Researcher: A tyrosine directly after a glutamate stands out on one target helix, in a site rich in acidic residues and small loop residues. The target is a Knr4/Smi1-like domain-containing protein from Hypericibacter.

Target sequence: MSLKDFETAMRLIEENEDQADFVGPRDAALVDKAEKALGIKFPPSYRQFLLRLGAGSFGALEIYGVIDDEWEGSSVPDAVWYTLSERDEYDLPKHLLVIAAAGDGPLYCLKLGQEKEPPVIFYSPGLEEEEQDSEIAAADFGAFLLEGVRDELDA

Starting 65-residue minibinder: MESIEERFERLYREYGGKDPALERIYQQYRNLLANIGDPKEVERHSRDLLALFERVIARVLRKRQ

Computed backbone of the complex, before any changes:
């Protein structure tokens, strides 16, 4: 369950604060404003990430989130700015939310749809639809975060 | 002025040994250079990786004080 994995990841982050650099909790009103700006609804586990950590890094793992409401001219790790920029410049589908970069080109995106906790997929900007890798990177956001935190701790 | 590549290499020489996360980010940067042919994409991803690299350096230096 994505929220169970999220809570496990949170415990690991709290036990290893020396590797953490997050902007911190975001107000629910700001998170609601981000949803409106993107025209989407955040999955519950990703919303908890925003409310409790905001955006930032653990070791070399950087998770995009919500920083403030200045989404024009922002930068990483601002997920709202990044996603809106990808829509404008690379025709990113509106049902995708960018939450991280793989580091070698592909983006990690939440594939929003009917599921309460949707999967994380790879998306390569600038490739045609038939060239996209349809591989699932993680079953949901909680799994993505937990796997990423564990990988940083095992490295 | 210092290019993204020049700055990344200089900071890696200076700080790379101070934390395993810096080595991993540098390896991501090297993988980016090896795998991506489009210069525009290399530049934008390199800029984002350098920003992360600099933030991690700052975190490492804060924790050593």

Modeller: That is the target's Tyr90, and the binder faces the site mainly with its second and third helices. Every structure and binding effect we discuss is computed, not measured. Each candidate is built on the best design so far, the reference, and compared with it.

Researcher: Does D48P, in the binder's third helix, make it less sticky?

Modeller: Yes, it is predicted to be less sticky. Proline lies against the target's Val76 as Asp48 does, but binder Ile36 loses target Asp104, and binder Arg44 loses its hydrogen bond to target Tyr82. Proline lacks a backbone amide hydrogen and probably distorts the helix.

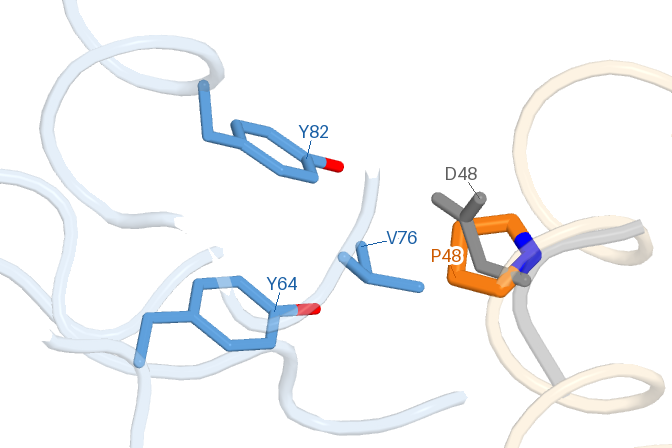
D48P near target Tyr64, Val76 and Tyr82, with the old side chain gray, the new one orange and target residues blue. These views use one predicted model apiece and draw its polar contacts as dashes; only those that persist from model to model count as bonds in the text.

Researcher: Does E41L/K63N, at opposite ends of that helix, enhance affinity?

Modeller: Yes, predicted affinity is enhanced, and this becomes the reference. Leu41 gives up glutamate's hydrogen bond to target Tyr90 but rests against that residue and Pro125. Asn63 hydrogen-bonds to the target backbone at Asp18, where lysine used Glu17. Binder Gln28 gains target Gly103, while binder Arg44 loses Tyr82 and gains a salt bridge to Glu89. Leucine plausibly suits the two rings, but neither change can take the credit alone.

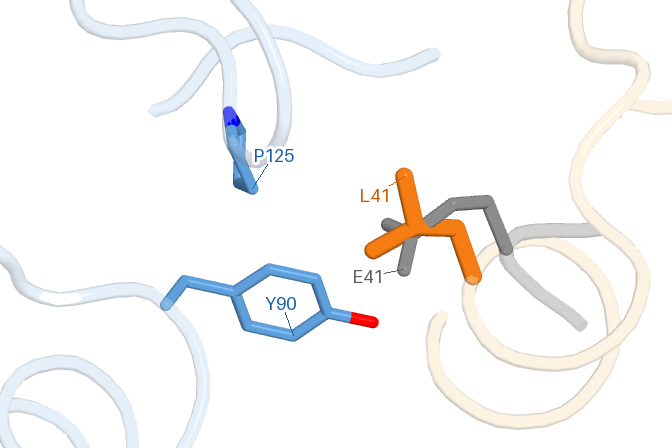
E41L beside target Tyr90 and Pro125.

Researcher: How does A21L, in the second helix, alter recognition?

Modeller: Predicted recognition worsens greatly, with no reliable placement for the binder. Ala21 nestles against the target's Gly59 and Ala60. Such small residues allow a close approach, which probably leaves no room for leucine.

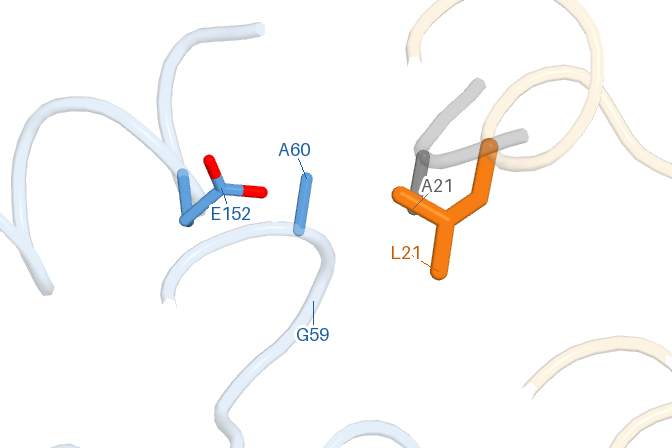
A21L with target Gly59, Ala60 and Glu152.

Researcher: Rate R59Y, late in the third helix: helps, hurts or neutral?

Modeller: It hurts the prediction badly, leaving the binding position uncertain. Binder Arg59 hydrogen-bonds to the backbone of target Asp18 and leans on Gln19. A rigid aromatic side chain may be unable to copy that flexible reach.

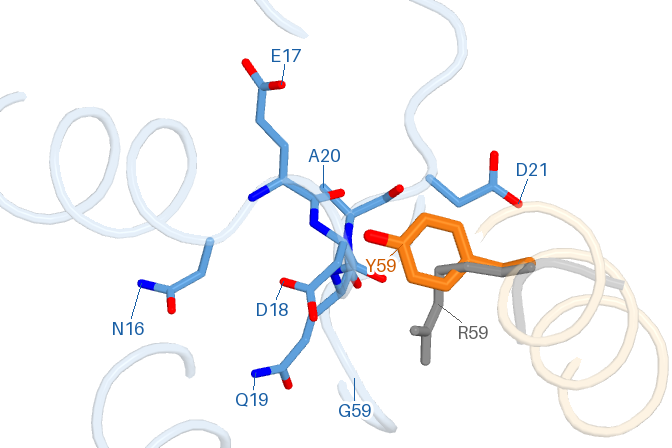
R59Y, laid onto the earlier design's pose, near target Asp18, Gln19 and Asp21.

Researcher: Is the binder less sticky with R24H/L52H, one change in each of those helices?

Modeller: Yes, less sticky in the model. His24 trades arginine's salt bridge with target Glu152 for a hydrogen bond, and touches Ala60 instead of Ala155. His52 keeps leucine's contact with target Glu62, adds Ser57 and Ala60, and hydrogen-bonds to the Gly59 backbone. The lost charge pairing or the cost of burying a polar ring may outweigh those additions.

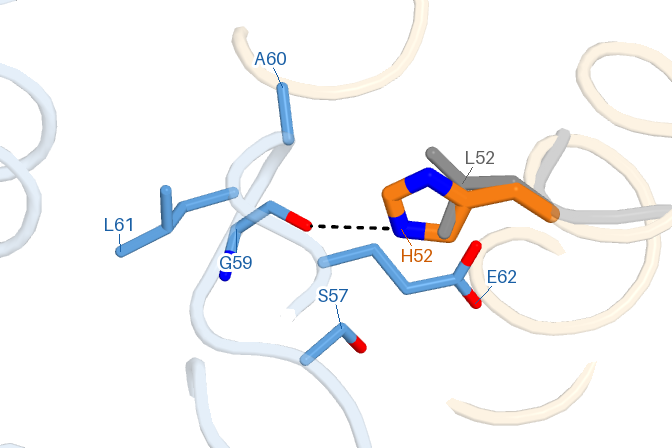
L52H among target Ser57, Gly59, Ala60 and Glu62.

Researcher: Does L52I enhance affinity over the reference?

Modeller: No, computed affinity is greatly diminished. Both side chains rest on the target's Glu62, so the contacts don't explain it. Isoleucine branches closer to the backbone, which might suit the helix or the available space less well.

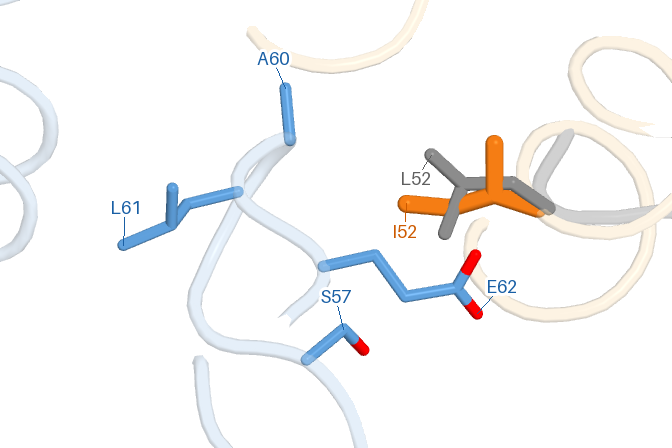
L52I near target Ser57, Ala60, Leu61 and Glu62.

Researcher: What does Q28T/R44F, in the second and third helices, do to recognition?

Modeller: Modelled recognition becomes much worse, and no dependable complex emerges. In the reference, Gln28 touches target Gly103 and Arg44 forms salt bridges with target Glu86 and Glu89. Phenylalanine cannot pair with those charges, though the shorter threonine could also be responsible.

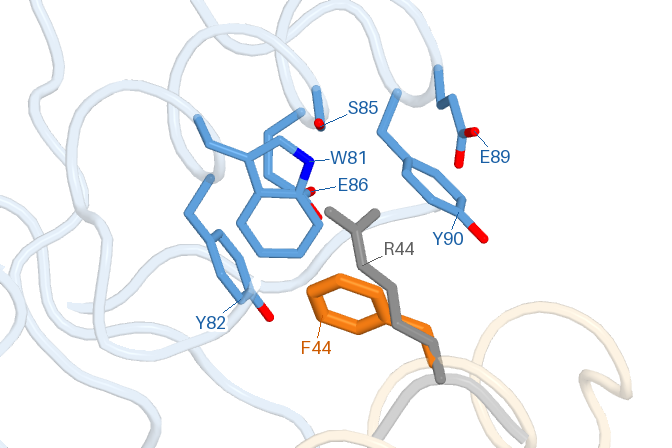
R44F, laid onto the earlier design's pose, near target Tyr82, Glu86, Glu89 and Tyr90.

Researcher: How would you rate K40L/R55Y, both in the third helix?

Modeller: It is predicted to hurt severely, with no trustworthy binding arrangement. Binder Lys40 only grazes target Tyr90, whereas binder Arg55 forms a salt bridge with target Glu62. Losing that bridge is the likelier cause, but this pair cannot establish it.

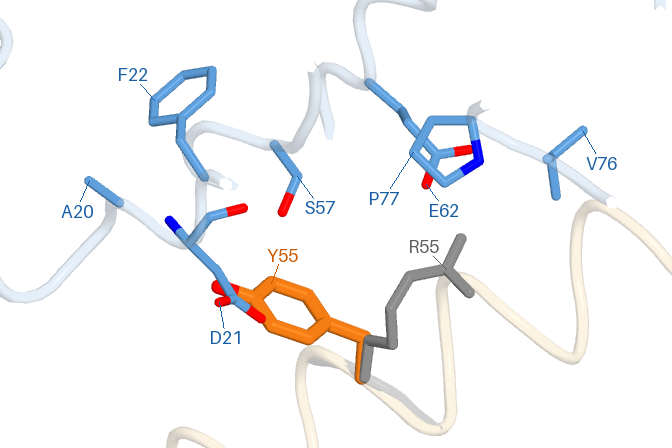
R55Y, laid onto the earlier design's pose, near target Asp21, Ser57, Glu62 and Val76.

Researcher: Does K40Y/R59L reduce stickiness?

Modeller: Yes, predicted stickiness drops sharply, and the binder has no clear position. Tyrosine replaces a lysine at the fringe of the interface, while leucine's side chain cannot supply Arg59's hydrogen bond to target Asp18. I suspect the latter, given R59Y.

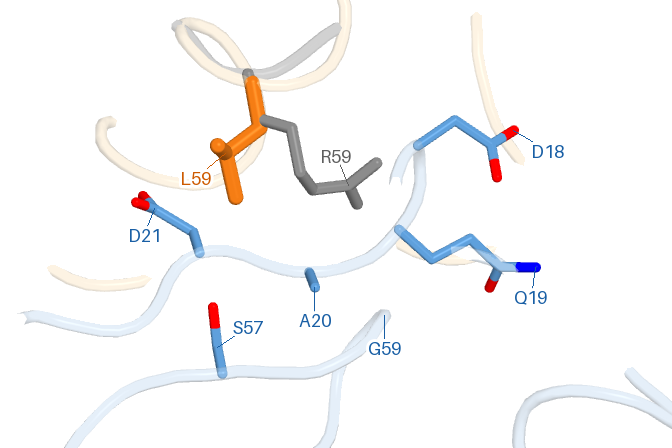
R59L, laid onto the earlier design's pose, near target Asp18, Gln19 and Asp21.

Researcher: Does R59D show enhanced affinity?

Modeller: No, expected affinity is far lower, and the complex is again uncertain. Aspartate is short, cannot donate arginine's hydrogen bond, and brings negative charge toward the target's Asp18 and Asp21, which probably repel it.

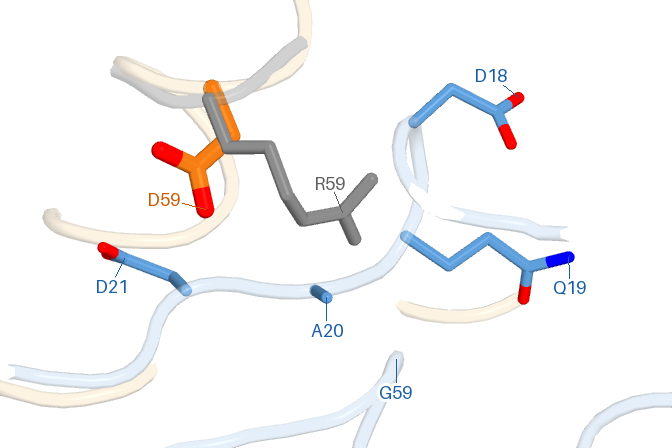
R59D with target Asp18, Gln19 and Asp21.

Researcher: How does L32R/D48L, in the second and third helices, affect recognition?

Modeller: Recognition is predicted to worsen substantially. Leu32 lies against target Asp104, but arginine hardly reaches it despite the opposite charge. Leu48 keeps aspartate's contact with target Val76 and adds Tyr82. Either the weaker contact at 32 or the loss of polarity at 48 could be the cost.

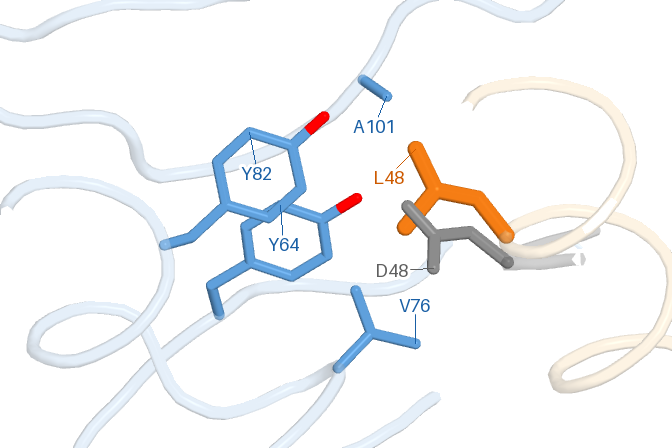
D48L near target Tyr64, Val76, Tyr82 and Ala101.

Researcher: Does H45T, in the third helix, help or hurt?

Modeller: It is predicted to be about neutral, so the reference stays. His45 hydrogen-bonds to the backbone of target Gly105, while threonine merely brushes Gly103. Binder Ile36, Leu41 and Arg44 also lose target Gly105, Tyr90 and Glu89, respectively. The contacts don't explain why this costs so little.

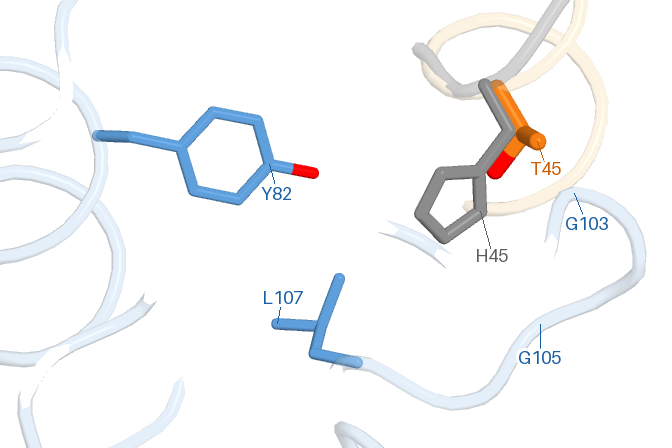
H45T with target Tyr82, Gly103, Gly105 and Leu107.

Researcher: Is the L32M candidate less sticky?

Modeller: No, it is about equally sticky in the model, and Leu32 stays. Methionine only skims the target's Gly103 and Asp104, where leucine sits against Asp104. This position seems to tolerate a looser nonpolar contact.

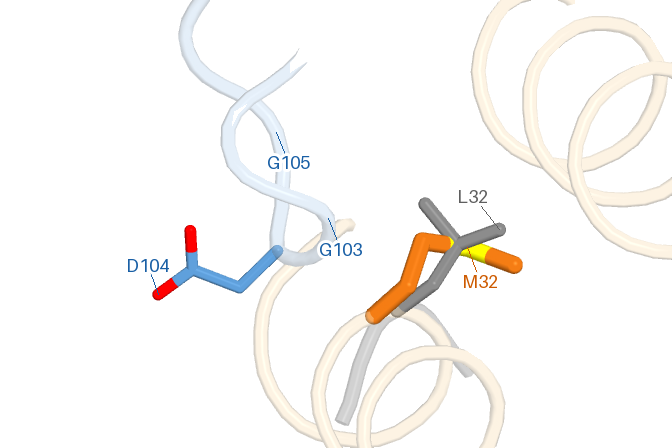
L32M beside target Gly103, Asp104 and Gly105.

Researcher: Does H45Q enhance affinity?

Modeller: Yes, computed affinity is enhanced, making this the reference. Gln45 keeps histidine's hydrogen bond to the target's Gly105 backbone and also settles against that residue. Binder Asp48 gains a hydrogen bond to target Tyr82. A flexible amide may fit this loop more closely than a ring, with reach that threonine lacks.

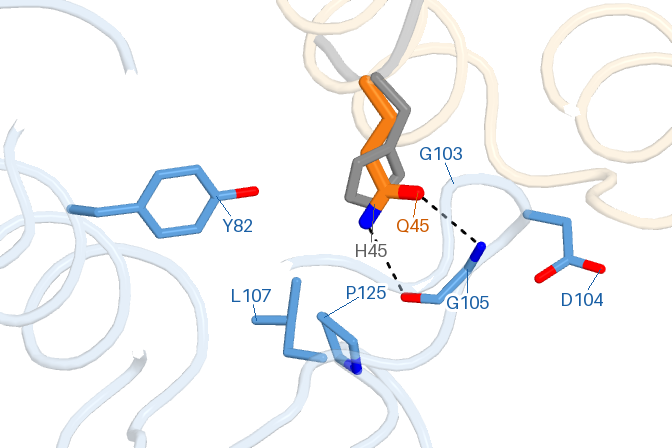
H45Q with target Tyr82, Gly103, Asp104 and Gly105.

Researcher: How does R24K/N63R alter recognition?

Modeller: Predicted recognition is essentially unchanged, and neither change is kept. Lys24 preserves arginine's salt bridge with target Glu152, touching Ala60 instead of Ala155. Arg63 replaces asparagine's backbone hydrogen bond to target Asp18 with a salt bridge and close contact there. These look like roughly equivalent polar interactions, though opposing effects could cancel.

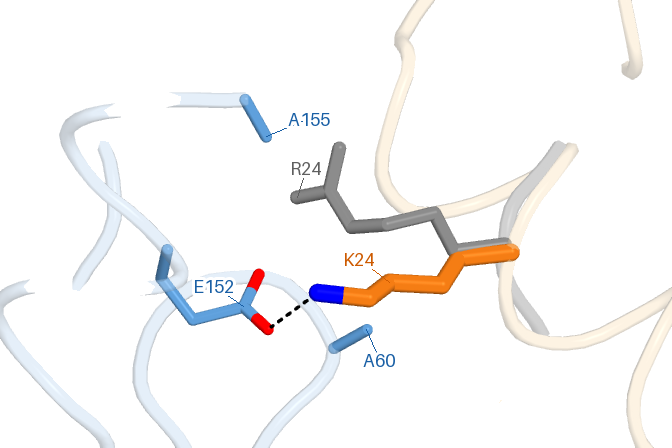
R24K near target Ala60, Glu152 and Ala155.

Researcher: Rate D48E/R59G.

Modeller: It hurts predicted binding greatly. Glu48 retains aspartate's contact with target Val76 and its hydrogen bond to Tyr82, and also lies against Tyr82. Gly59 has no lasting contact where arginine held target Asp18 and Gln19. That loss, along with glycine's tendency to loosen helices, is the more plausible cause.

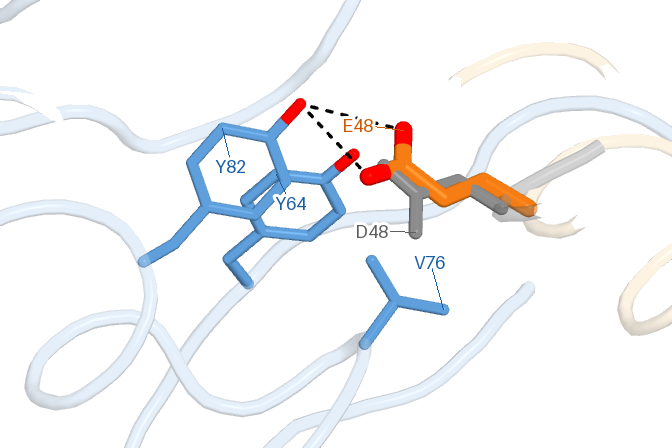
D48E near target Tyr64, Val76 and Tyr82.

Researcher: Does K40L alone make the binder less sticky?

Modeller: No, modelled stickiness is about the same, and Lys40 stays. Either side chain makes only glancing contact with target Tyr90. This points toward R55Y as the problem in K40L/R55Y, although the reference has since gained Gln45.

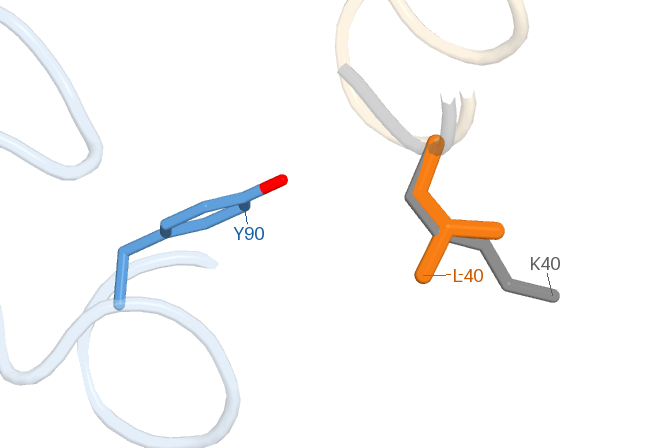
K40L beside target Tyr90.

Researcher: Does I25D/R59I, in the second and third helices, improve on the reference's affinity?

Modeller: No, predicted affinity is much diminished, without a credible placement. Aspartate puts a charge where binder Ile25 covers target Ala60, and isoleucine removes Arg59's hydrogen bond to target Asp18. Either could be enough.

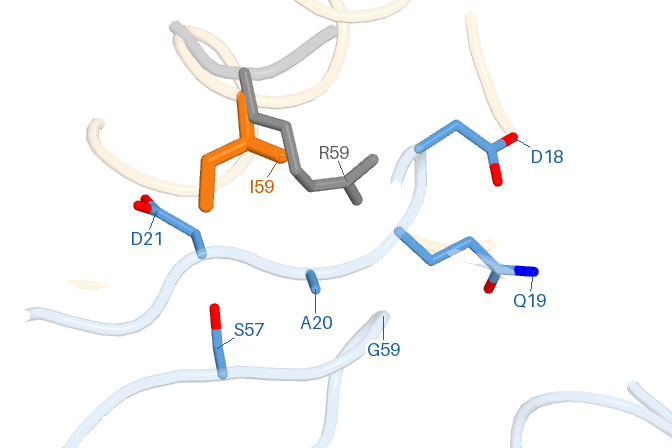
R59I, laid onto the earlier design's pose, near target Asp18, Gln19 and Asp21.

Researcher: Which design is best overall?

Modeller: The one carrying E41L/H45Q/K63N. It is predicted to bind better than the start, and its modelled interface is confident.

Final sequence: MESIEERFERLYREYGGKDPALERIYQQYRNLLANIGDPKLVERQSRDLLALFERVIARVLRNRQ

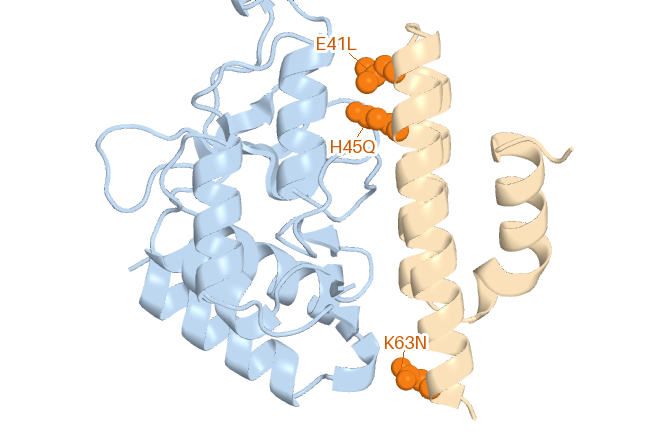
The whole final complex, with the target pale blue, the binder pale orange and side chains that differ from the start as orange spheres.

Researcher: What does this target want from a binder?

Modeller: The predictions favor long, positively charged side chains facing its acidic surface. The best case is binder Arg59, at the backbone of target Asp18, since every candidate replacing it fares far worse. Binder Arg44 pairs with target Glu86, Arg55 with Glu62, and Arg24 with Glu152, where lysine also appears workable. The evidence for those positions comes from paired changes.

Among these charges, they favor a close nonpolar fit: binder Ala21 and Ile25 at the target's Gly59–Ala60 loop, Leu52 against Glu62, and leucine or methionine at 32 by Asp104. Binder Gln45 supplies a flexible hydrogen bond donor for target Gly105, and Asp48 a polar partner for Tyr82. Binder Leu41 by target Pro125 and Asn63 by Asp18 are supported as a pair, while binder position 40 accepts lysine or leucine.

They disfavor bulk at binder position 21, proline at 48, isoleucine at 52, and trading the interface arginines for aromatic, nonpolar or acidic residues.